# Editing a nanobody against a Sphingobacterium lipocalin-like protein

The target was a lipocalin-like protein from Sphingobacterium, or possibly one domain of it. The modelled site spanned a surface of beta strands and their adjoining loops.

Target sequence: MITQLQKQYGGTWIDRKTTRCLQITFDNDQFVTIIDWTRKYQSREHGDVYKAYIKKDTLVMPEDKDHHAPYSEITIENNKLIYRTKSTGIQKISIWDKQVFSRK

Starting nanobody (VHH) sequence: QVQLVESGGGSVQAGGSLRLSCAASGYALSDAVVGWFRQAPGKEREGVAALSWSVGETYYADSVKGRFTVSLDNAKNTVYLQMNSLKPEDTALYYCAAYVRNLDGINPRKYTDYWGQGTQVTVSA

All structures and outcomes here came from computed predictions of the interface, not from measurements. A script made each candidate by editing the best design so far, called the template. Numbering is sequential along each chain, with no antibody scheme, and residues are the nanobody's unless assigned to the target.

## Candidate 1

E57->M/Y99->T altered CDR2 and CDR3. E57 had rested against target I95 and hydrogen-bonded to the backbone of target W96, while Y99 had covered target S87, G89 and I90.

The result was a predicted loss, and the template stayed. M57 still met target I95 but lacked the hydrogen bond, and T99 only grazed the tyrosine's partners. Either deficit could have been responsible.

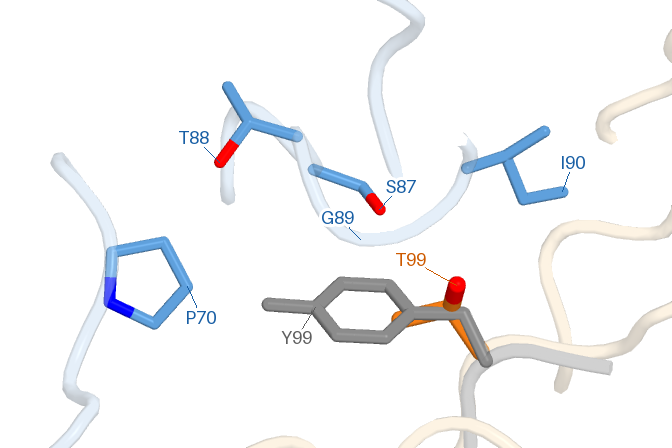
Y99->T beside target S87, G89 and I90, with the old side chain gray, the new one orange and target residues blue. Dashes in these pictures mark polar contacts in a single prediction; the text follows the consensus of the predictions, so the two can differ.

## Candidate 2

In S52->N/Y99->F, the replaced CDR2 serine had touched target I95 and hydrogen-bonded to the target W96 backbone. Y99 had lain over target S87, G89 and I90.

Predicted binding was about unchanged, so neither edit was kept. N52 preserved the backbone bond, and F99 still reached target S87 and I90. Y59 gained contact with target I95, while S54 lost hydrogen bonds to target D97 and K98. The tyrosine hydroxyl at 99 appeared dispensable in this pairing.

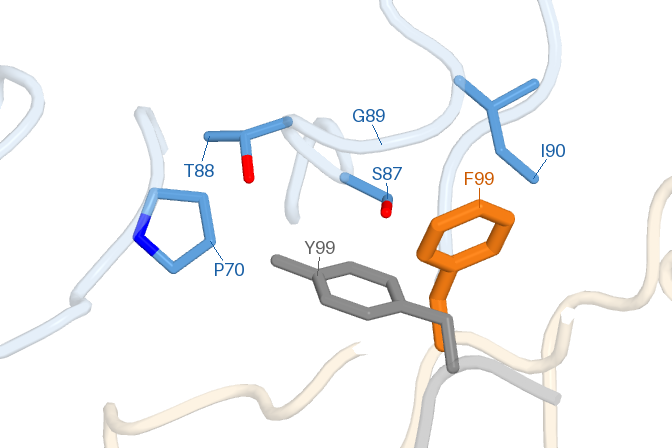
Y99->F near target S87, G89 and I90.

## Candidate 3

V33->L/L103->P changed a CDR1 valine seated against target S87, I95 and D97, and a CDR3 leucine that skimmed target Y41.

The candidate came out roughly level in the prediction and was set aside. L33 added target W96 to the valine's contacts, and P103 had no lasting partner. R101 gained a hydrogen bond to target Q99 but sat near the like charge of target R20, so small effects may have cancelled.

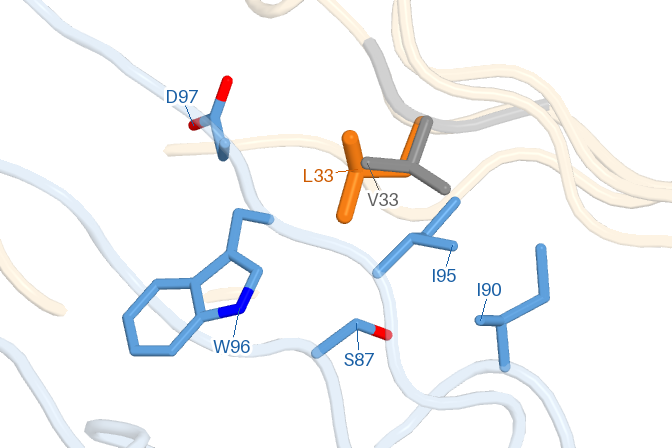
V33->L among target S87, I95, W96 and D97.

## Candidate 4

G105->T/Y111->L fell within CDR3. G105 had brushed target T38, Y41 and Q42. Y111 had nestled against target P70, T85 and D97, hydrogen-bonding to the aspartate.

A large predicted loss left the template in place. The complex could not be modelled reliably, so new contacts were unknown. Leucine lacks tyrosine's ring and hydroxyl, a plausible cause, although replacing glycine could also have strained the loop.

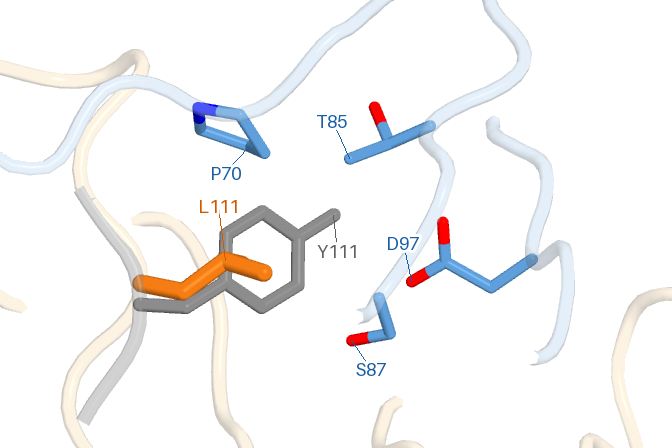
Y111->L with target P70, T85, S87 and D97.

## Candidate 5

The edits were L51->P/I106->M/P108->G/K110->E. L51 in CDR2 had marginal contact with target I95, as did I106 with target Q42. Further along CDR3, P108 had leaned on target R20, D36 and D48, and K110 on target H68.

This set was predicted to destabilize the complex severely and was dropped. No dependable binding geometry emerged. Introducing one proline and removing another might have disturbed both loops, but the charge reversal was also a possible cause.

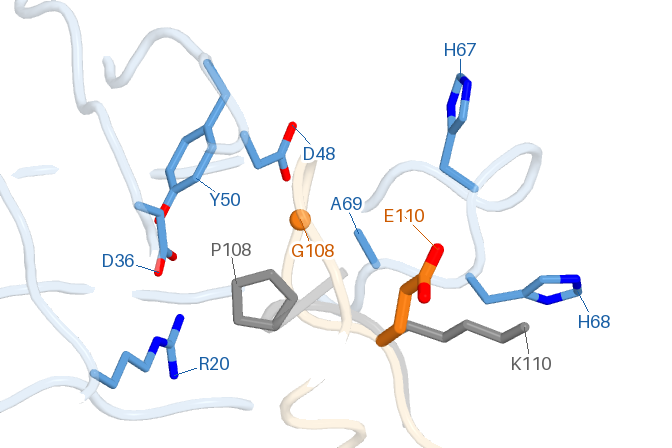
P108->G/K110->E laid onto the template's pose, near target R20, D36, D48 and H68.

## Candidate 6

S52->L/R109->A replaced the serine bonded to the target W96 backbone and a CDR3 arginine that had lain against target Y50 and A69.

The candidate came out far behind in the prediction and was discarded. Its placement was too uncertain to read contacts from. Neither new side chain can hydrogen-bond, and either leucine's bulk or alanine's short reach could have spoiled the fit.

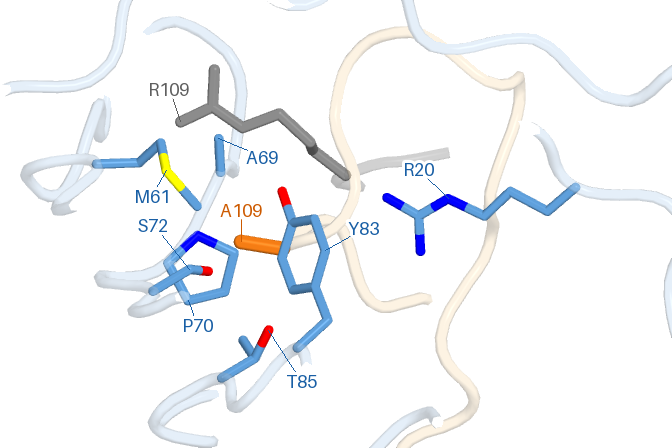
R109->A overlaid on the template's pose, with target R20, A69, P70 and Y83.

## Candidate 7

D31->E/Y99->V/R109->S/Y111->E involved a CDR1 salt bridge to target K17, along with the contacts of Y99 around target G89, R109 at target Y50 and A69, and Y111 at target P70, T85 and D97.

The edits were predicted to weaken binding greatly, and none was retained. E31 kept the salt bridge and V99 still met target G89 and I90, but S109 made only glancing contacts. E111 found new hydrogen bonds yet placed its negative charge near target D97. That repulsion and the missing arginine were likely costs.

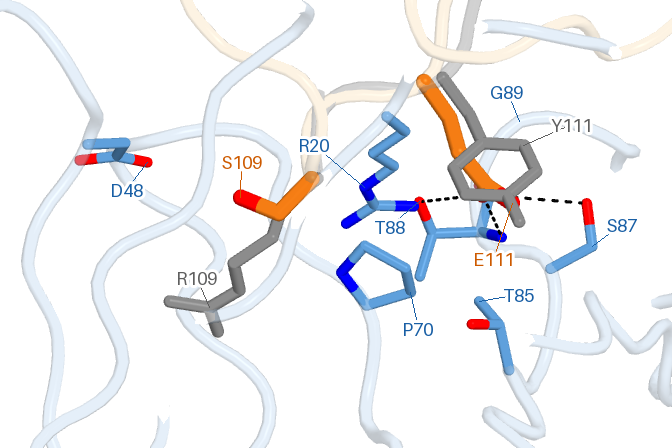
R109->S/Y111->E with target D48, P70, T85 and S87.

## Candidate 8

S30->R/Y99->S paired a CDR1 position that had no persistent contact with the tyrosine covering target S87, G89 and I90.

This was a predicted gain, and the candidate became the template. S99 hydrogen-bonded to target S87, and R109 gained a salt bridge to target D48. R30 lay near target K17, a like charge that offered no obvious benefit. The smaller residue at 99 may have let CDR3 settle differently, though neither edit was tested alone.

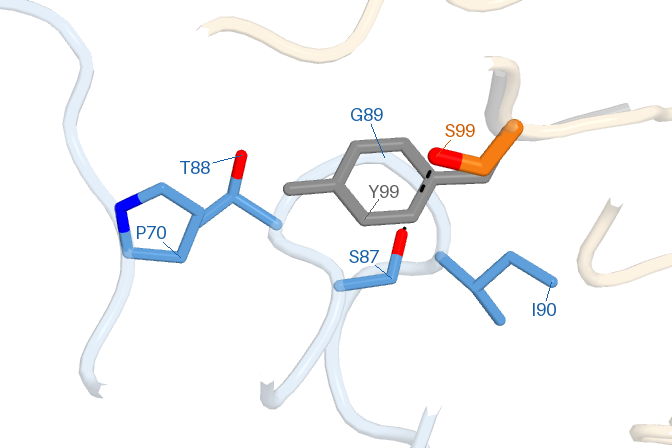
Y99->S next to target S87, G89 and I90.

## Candidate 9

D104->M/R109->V removed charges from CDR3. D104 had scarcely reached target Y41, whereas R109 had bridged to target D48 and contacted target Y50 and A69.

The predicted loss was large, and the template stood. There was no trustworthy model of the complex. Valine can supply neither arginine's charge nor its length, which made position 109 the likelier source of the loss.

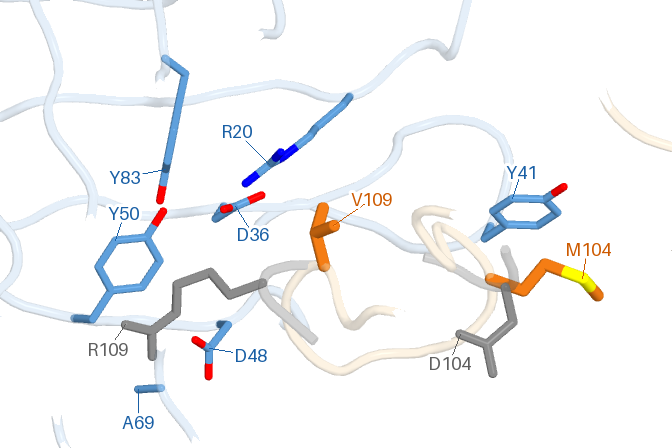
D104->M/R109->V with target Y41, D48, Y50 and A69.

## Candidate 10

Next came S54->W/S99->T/P108->R/D113->S. S54 in CDR2 had hydrogen-bonded to target D97 and K98, and S99 to target S87. P108 had sat against target R20, D36 and D48, and D113, late in CDR3, against target G89.

The candidate fell far behind in the prediction and was not kept. W54, T99 and S113 hardly engaged the target. R108 bonded to target T38 and Q42 and formed a salt bridge with target D48, while R109 lost its own. The new pairings apparently could not offset those forfeited.

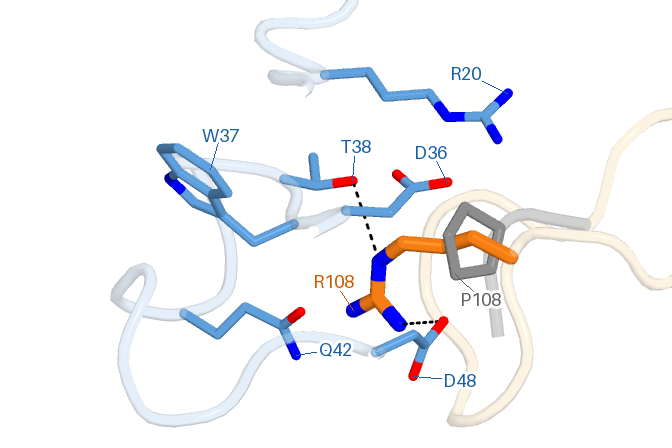
P108->R among target D36, T38, Q42 and D48.

## Candidate 11

S52->G/Y111->I removed hydroxyl-bearing side chains. S52 had engaged target I95 and the W96 backbone, and Y111 had engaged target P70, T85 and D97.

The pair was predicted to destabilize the complex sharply, so the template remained. G52 made only faint contact, and I111 retained just target P70. S54 also lost its hydrogen bond to target D97, suggesting a looser hold along that strand.

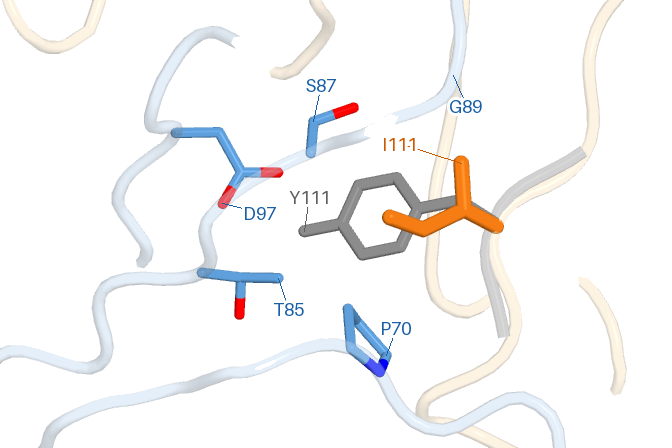
Y111->I beside target P70, T85 and D97.

## Candidate 12

With S99->R/D113->L, the outgoing serine had hydrogen-bonded to target S87 and the aspartate had rested on target G89.

Binding was predicted to weaken, and the edits were dropped. R99 still bonded to target S87 and L113 touched target G89 and I90, but the nanobody shifted. R101 gained a salt bridge to target D36, while D31 lost its bridge to target K17 and S52 let go of target I95 and W96. Accommodating the long arginine may have displaced the other loops.

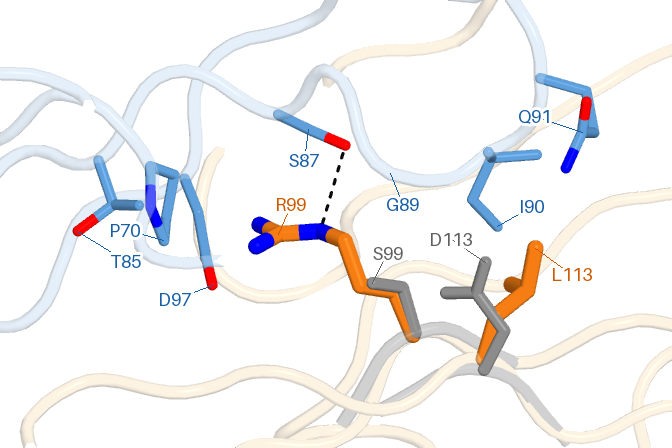
S99->R/D113->L near target S87, G89 and I90, with the old binder laid onto the new pose.

## Candidate 13

R109->H/D113->G exchanged the arginine at target D48, Y50 and A69 and the aspartate at target G89.

A large predicted loss followed, leaving the template as it was. The nanobody could not be placed with certainty. Histidine is shorter than arginine and mostly neutral, so it probably could not sustain the salt bridge, and glycine may have loosened the loop as well.

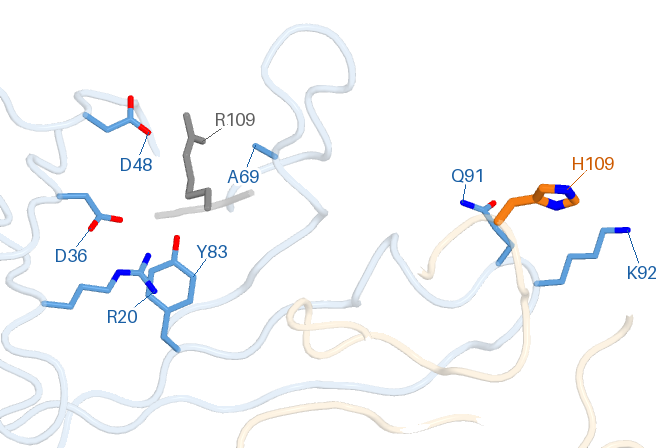
R109->H superimposed on the template's pose, near target D36, D48 and A69.

## Candidate 14

S54->Y/V55->Y/N107->Q/Y111->F spanned CDR2 and CDR3. S54 had bonded to target D97 and K98, V55 had lain along target W96 to K98, and N107 had grazed target D48 and H67. Y111 had hydrogen-bonded to target D97.

This candidate came out far behind in the prediction and was discarded. Y54 reached target K17, Y55 bonded to the backbone of target K98 and V100, and Q107 stayed peripheral. F111 kept the ring contacts without the hydrogen bond. S52 and E57 both lost their bonds to target W96, so the bulky tyrosines may have pried CDR2 out of position.

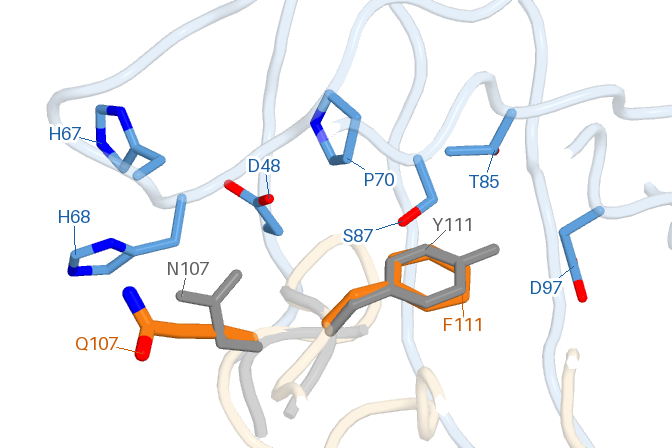
N107->Q/Y111->F with target H67, P70, T85 and D97.

## Candidate 15

V33->I/I106->P enlarged the valine that touched target S87, I90, I95 and D97, and replaced an isoleucine that just reached target Q42.

The pair was predicted to strengthen binding and was carried into the template. I33 contacted target I95 and D97, while P106 only brushed target D48. Nearby, L103 gained contact with target T18 and a backbone hydrogen bond to target T38, and D104 met target Y41, although D113 left target G89. Proline may have shaped CDR3 favorably, but its effect could not be separated from that of I33.

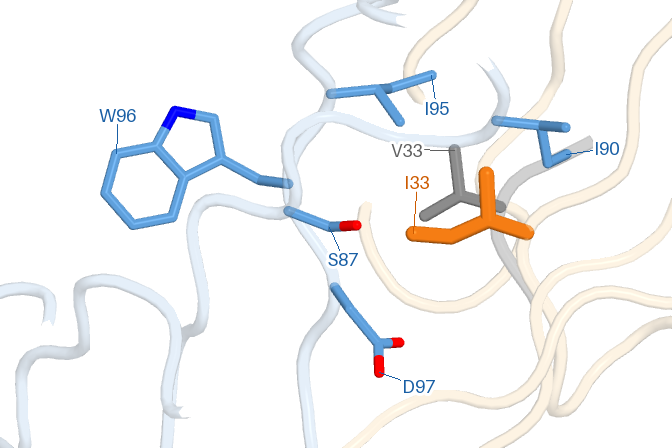
V33->I among target S87, I90, I95 and D97.

## Candidate 16

The edits were V55->W/R101->N/L103->Q/G105->Y. V55 had lined target W96 to K98. In CDR3, R101 had a salt bridge to target D97 and contacts with target K98 and Q99, L103 had engaged target T18 and T38, and G105 had skimmed target Q42.

The outcome was a large predicted loss, and nothing was adopted. W55, Q103 and Y105 all found partners, but N101 was nearly detached. S54 lost some of its hold on target K98, and R109 lost its bridge to target D48. The missing salt bridges plausibly outweighed the added contacts.

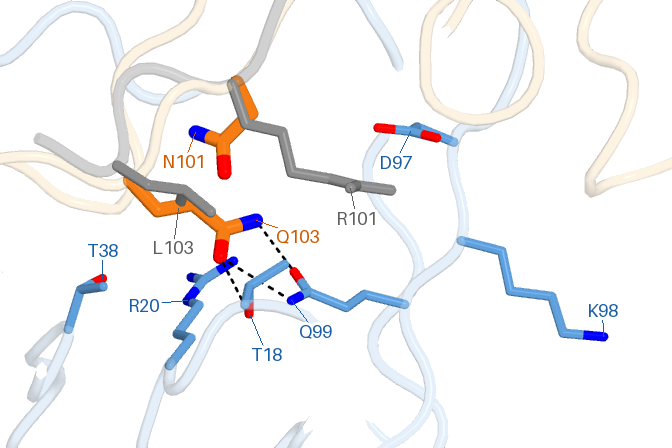
R101->N/L103->Q with target T18, T38, D97 and Q99.

## Candidate 17

L103->D/P106->I/N107->S/D113->T was confined to CDR3. L103 had engaged target T18 and T38, P106 had grazed target D48, N107 had bonded to the target H67 backbone, and D113 had touched target I90.

The prediction showed little change, and the template was retained. D103 formed a salt bridge with target K40 and T113 bonded to the target G89 backbone, while I106 and S107 had no stable partners. R109 lost its bridge to target D48, so gains and losses seemed to balance.

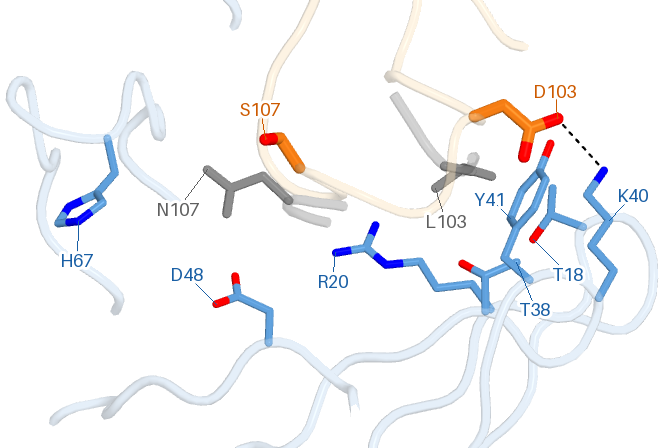
L103->D/N107->S near target T18, K40, Y41 and H67.

## Candidate 18

In W53->S/N107->S/K110->T/D113->I, the CDR2 tryptophan had made no consistent contact. N107 had bonded to the target H67 backbone, K110 had rested on target H68, and D113 on target I90.

The candidate came out ahead in the prediction and became the template. S107 hydrogen-bonded to target D48, while S53, T110 and I113 made little or no contact. R101 no longer sat close to target R20, and W115 lost contact with target Q91. The new bond and reduced repulsion may have helped, though S107 had formed no such bond in candidate 17, so its role seemed to depend on context.

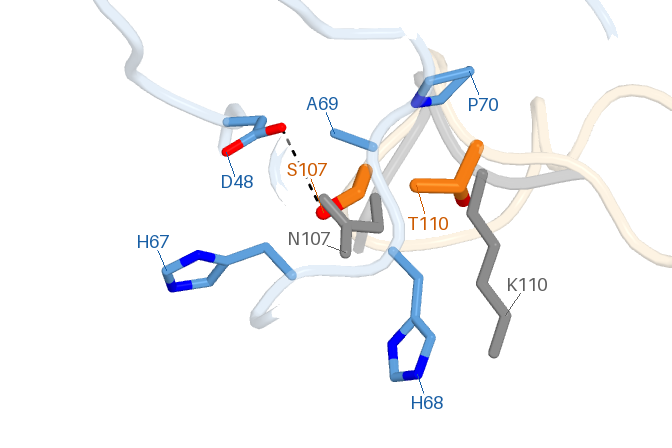
N107->S/K110->T beside target D48, H67 and H68.

## Candidate 19

L51->R/Y59->F altered CDR2, where L51 had lightly touched target I95 and Y59 had lain against target I93.

Predicted binding stayed about the same, and the edits were not carried forward. R51 remained marginal, F59 kept the contact with target I93, and framework F37 gained one with target Q91. The ring at 59 seemed sufficient without its hydroxyl.

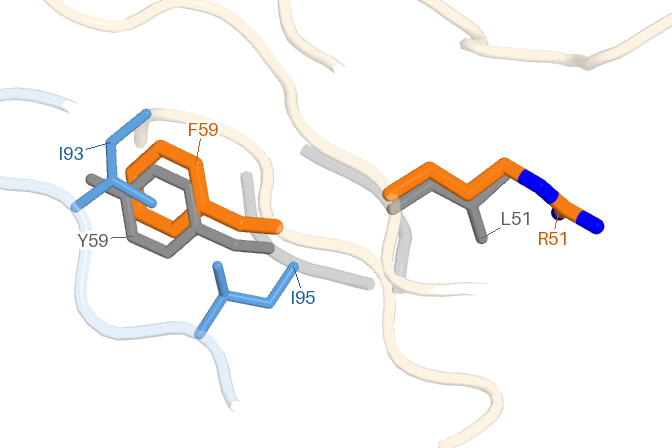
L51->R/Y59->F with target I93 and I95.

## The best design and what the predictions favored

Candidate 18 was the best overall, with a confidently modelled interface and a large predicted gain over the start. It carried S30->R/V33->I/W53->S/Y99->S/I106->P/N107->S/K110->T/D113->I.

Final sequence: QVQLVESGGGSVQAGGSLRLSCAASGYALRDAIVGWFRQAPGKEREGVAALSSSVGETYYADSVKGRFTVSLDNAKNTVYLQMNSLKPEDTALYYCAASVRNLDGPSPRTYTIYWGQGTQVTVSA

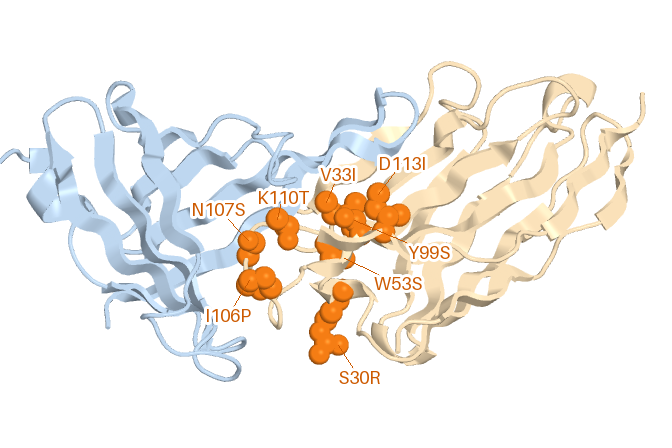
The whole final complex, with the target pale blue, the binder pale orange and side chains that differ from the start as orange spheres.

The predictions favored nonpolar cover for target I90, I93 and I95, supplied by I33, F37, A50 and an aromatic ring at 59. Along target W96 to K98, they favored compact hydrogen-bonding residues at 52 and 54, with V55 and E57 alongside. Target D97 was best served by a salt bridge from R101 and hydrogen bonds from S54 and Y111, and target D48 by R109 and S107, with P108 against the neighboring strands. Serine at 99 and proline at 106 accompanied gains, perhaps through loop shape.

The changes to avoid were replacing R109 or Y111, which always accompanied large predicted losses, and, on thinner evidence, replacing R101 or P108 or putting bulky aromatics at 54 or 55. Every candidate combined edits, so these preferences remained inferences. Overall, the predictions favored preserving the partners of target D48 and D97 and the bonds to the target's strand backbone while adjusting the loop residues around them.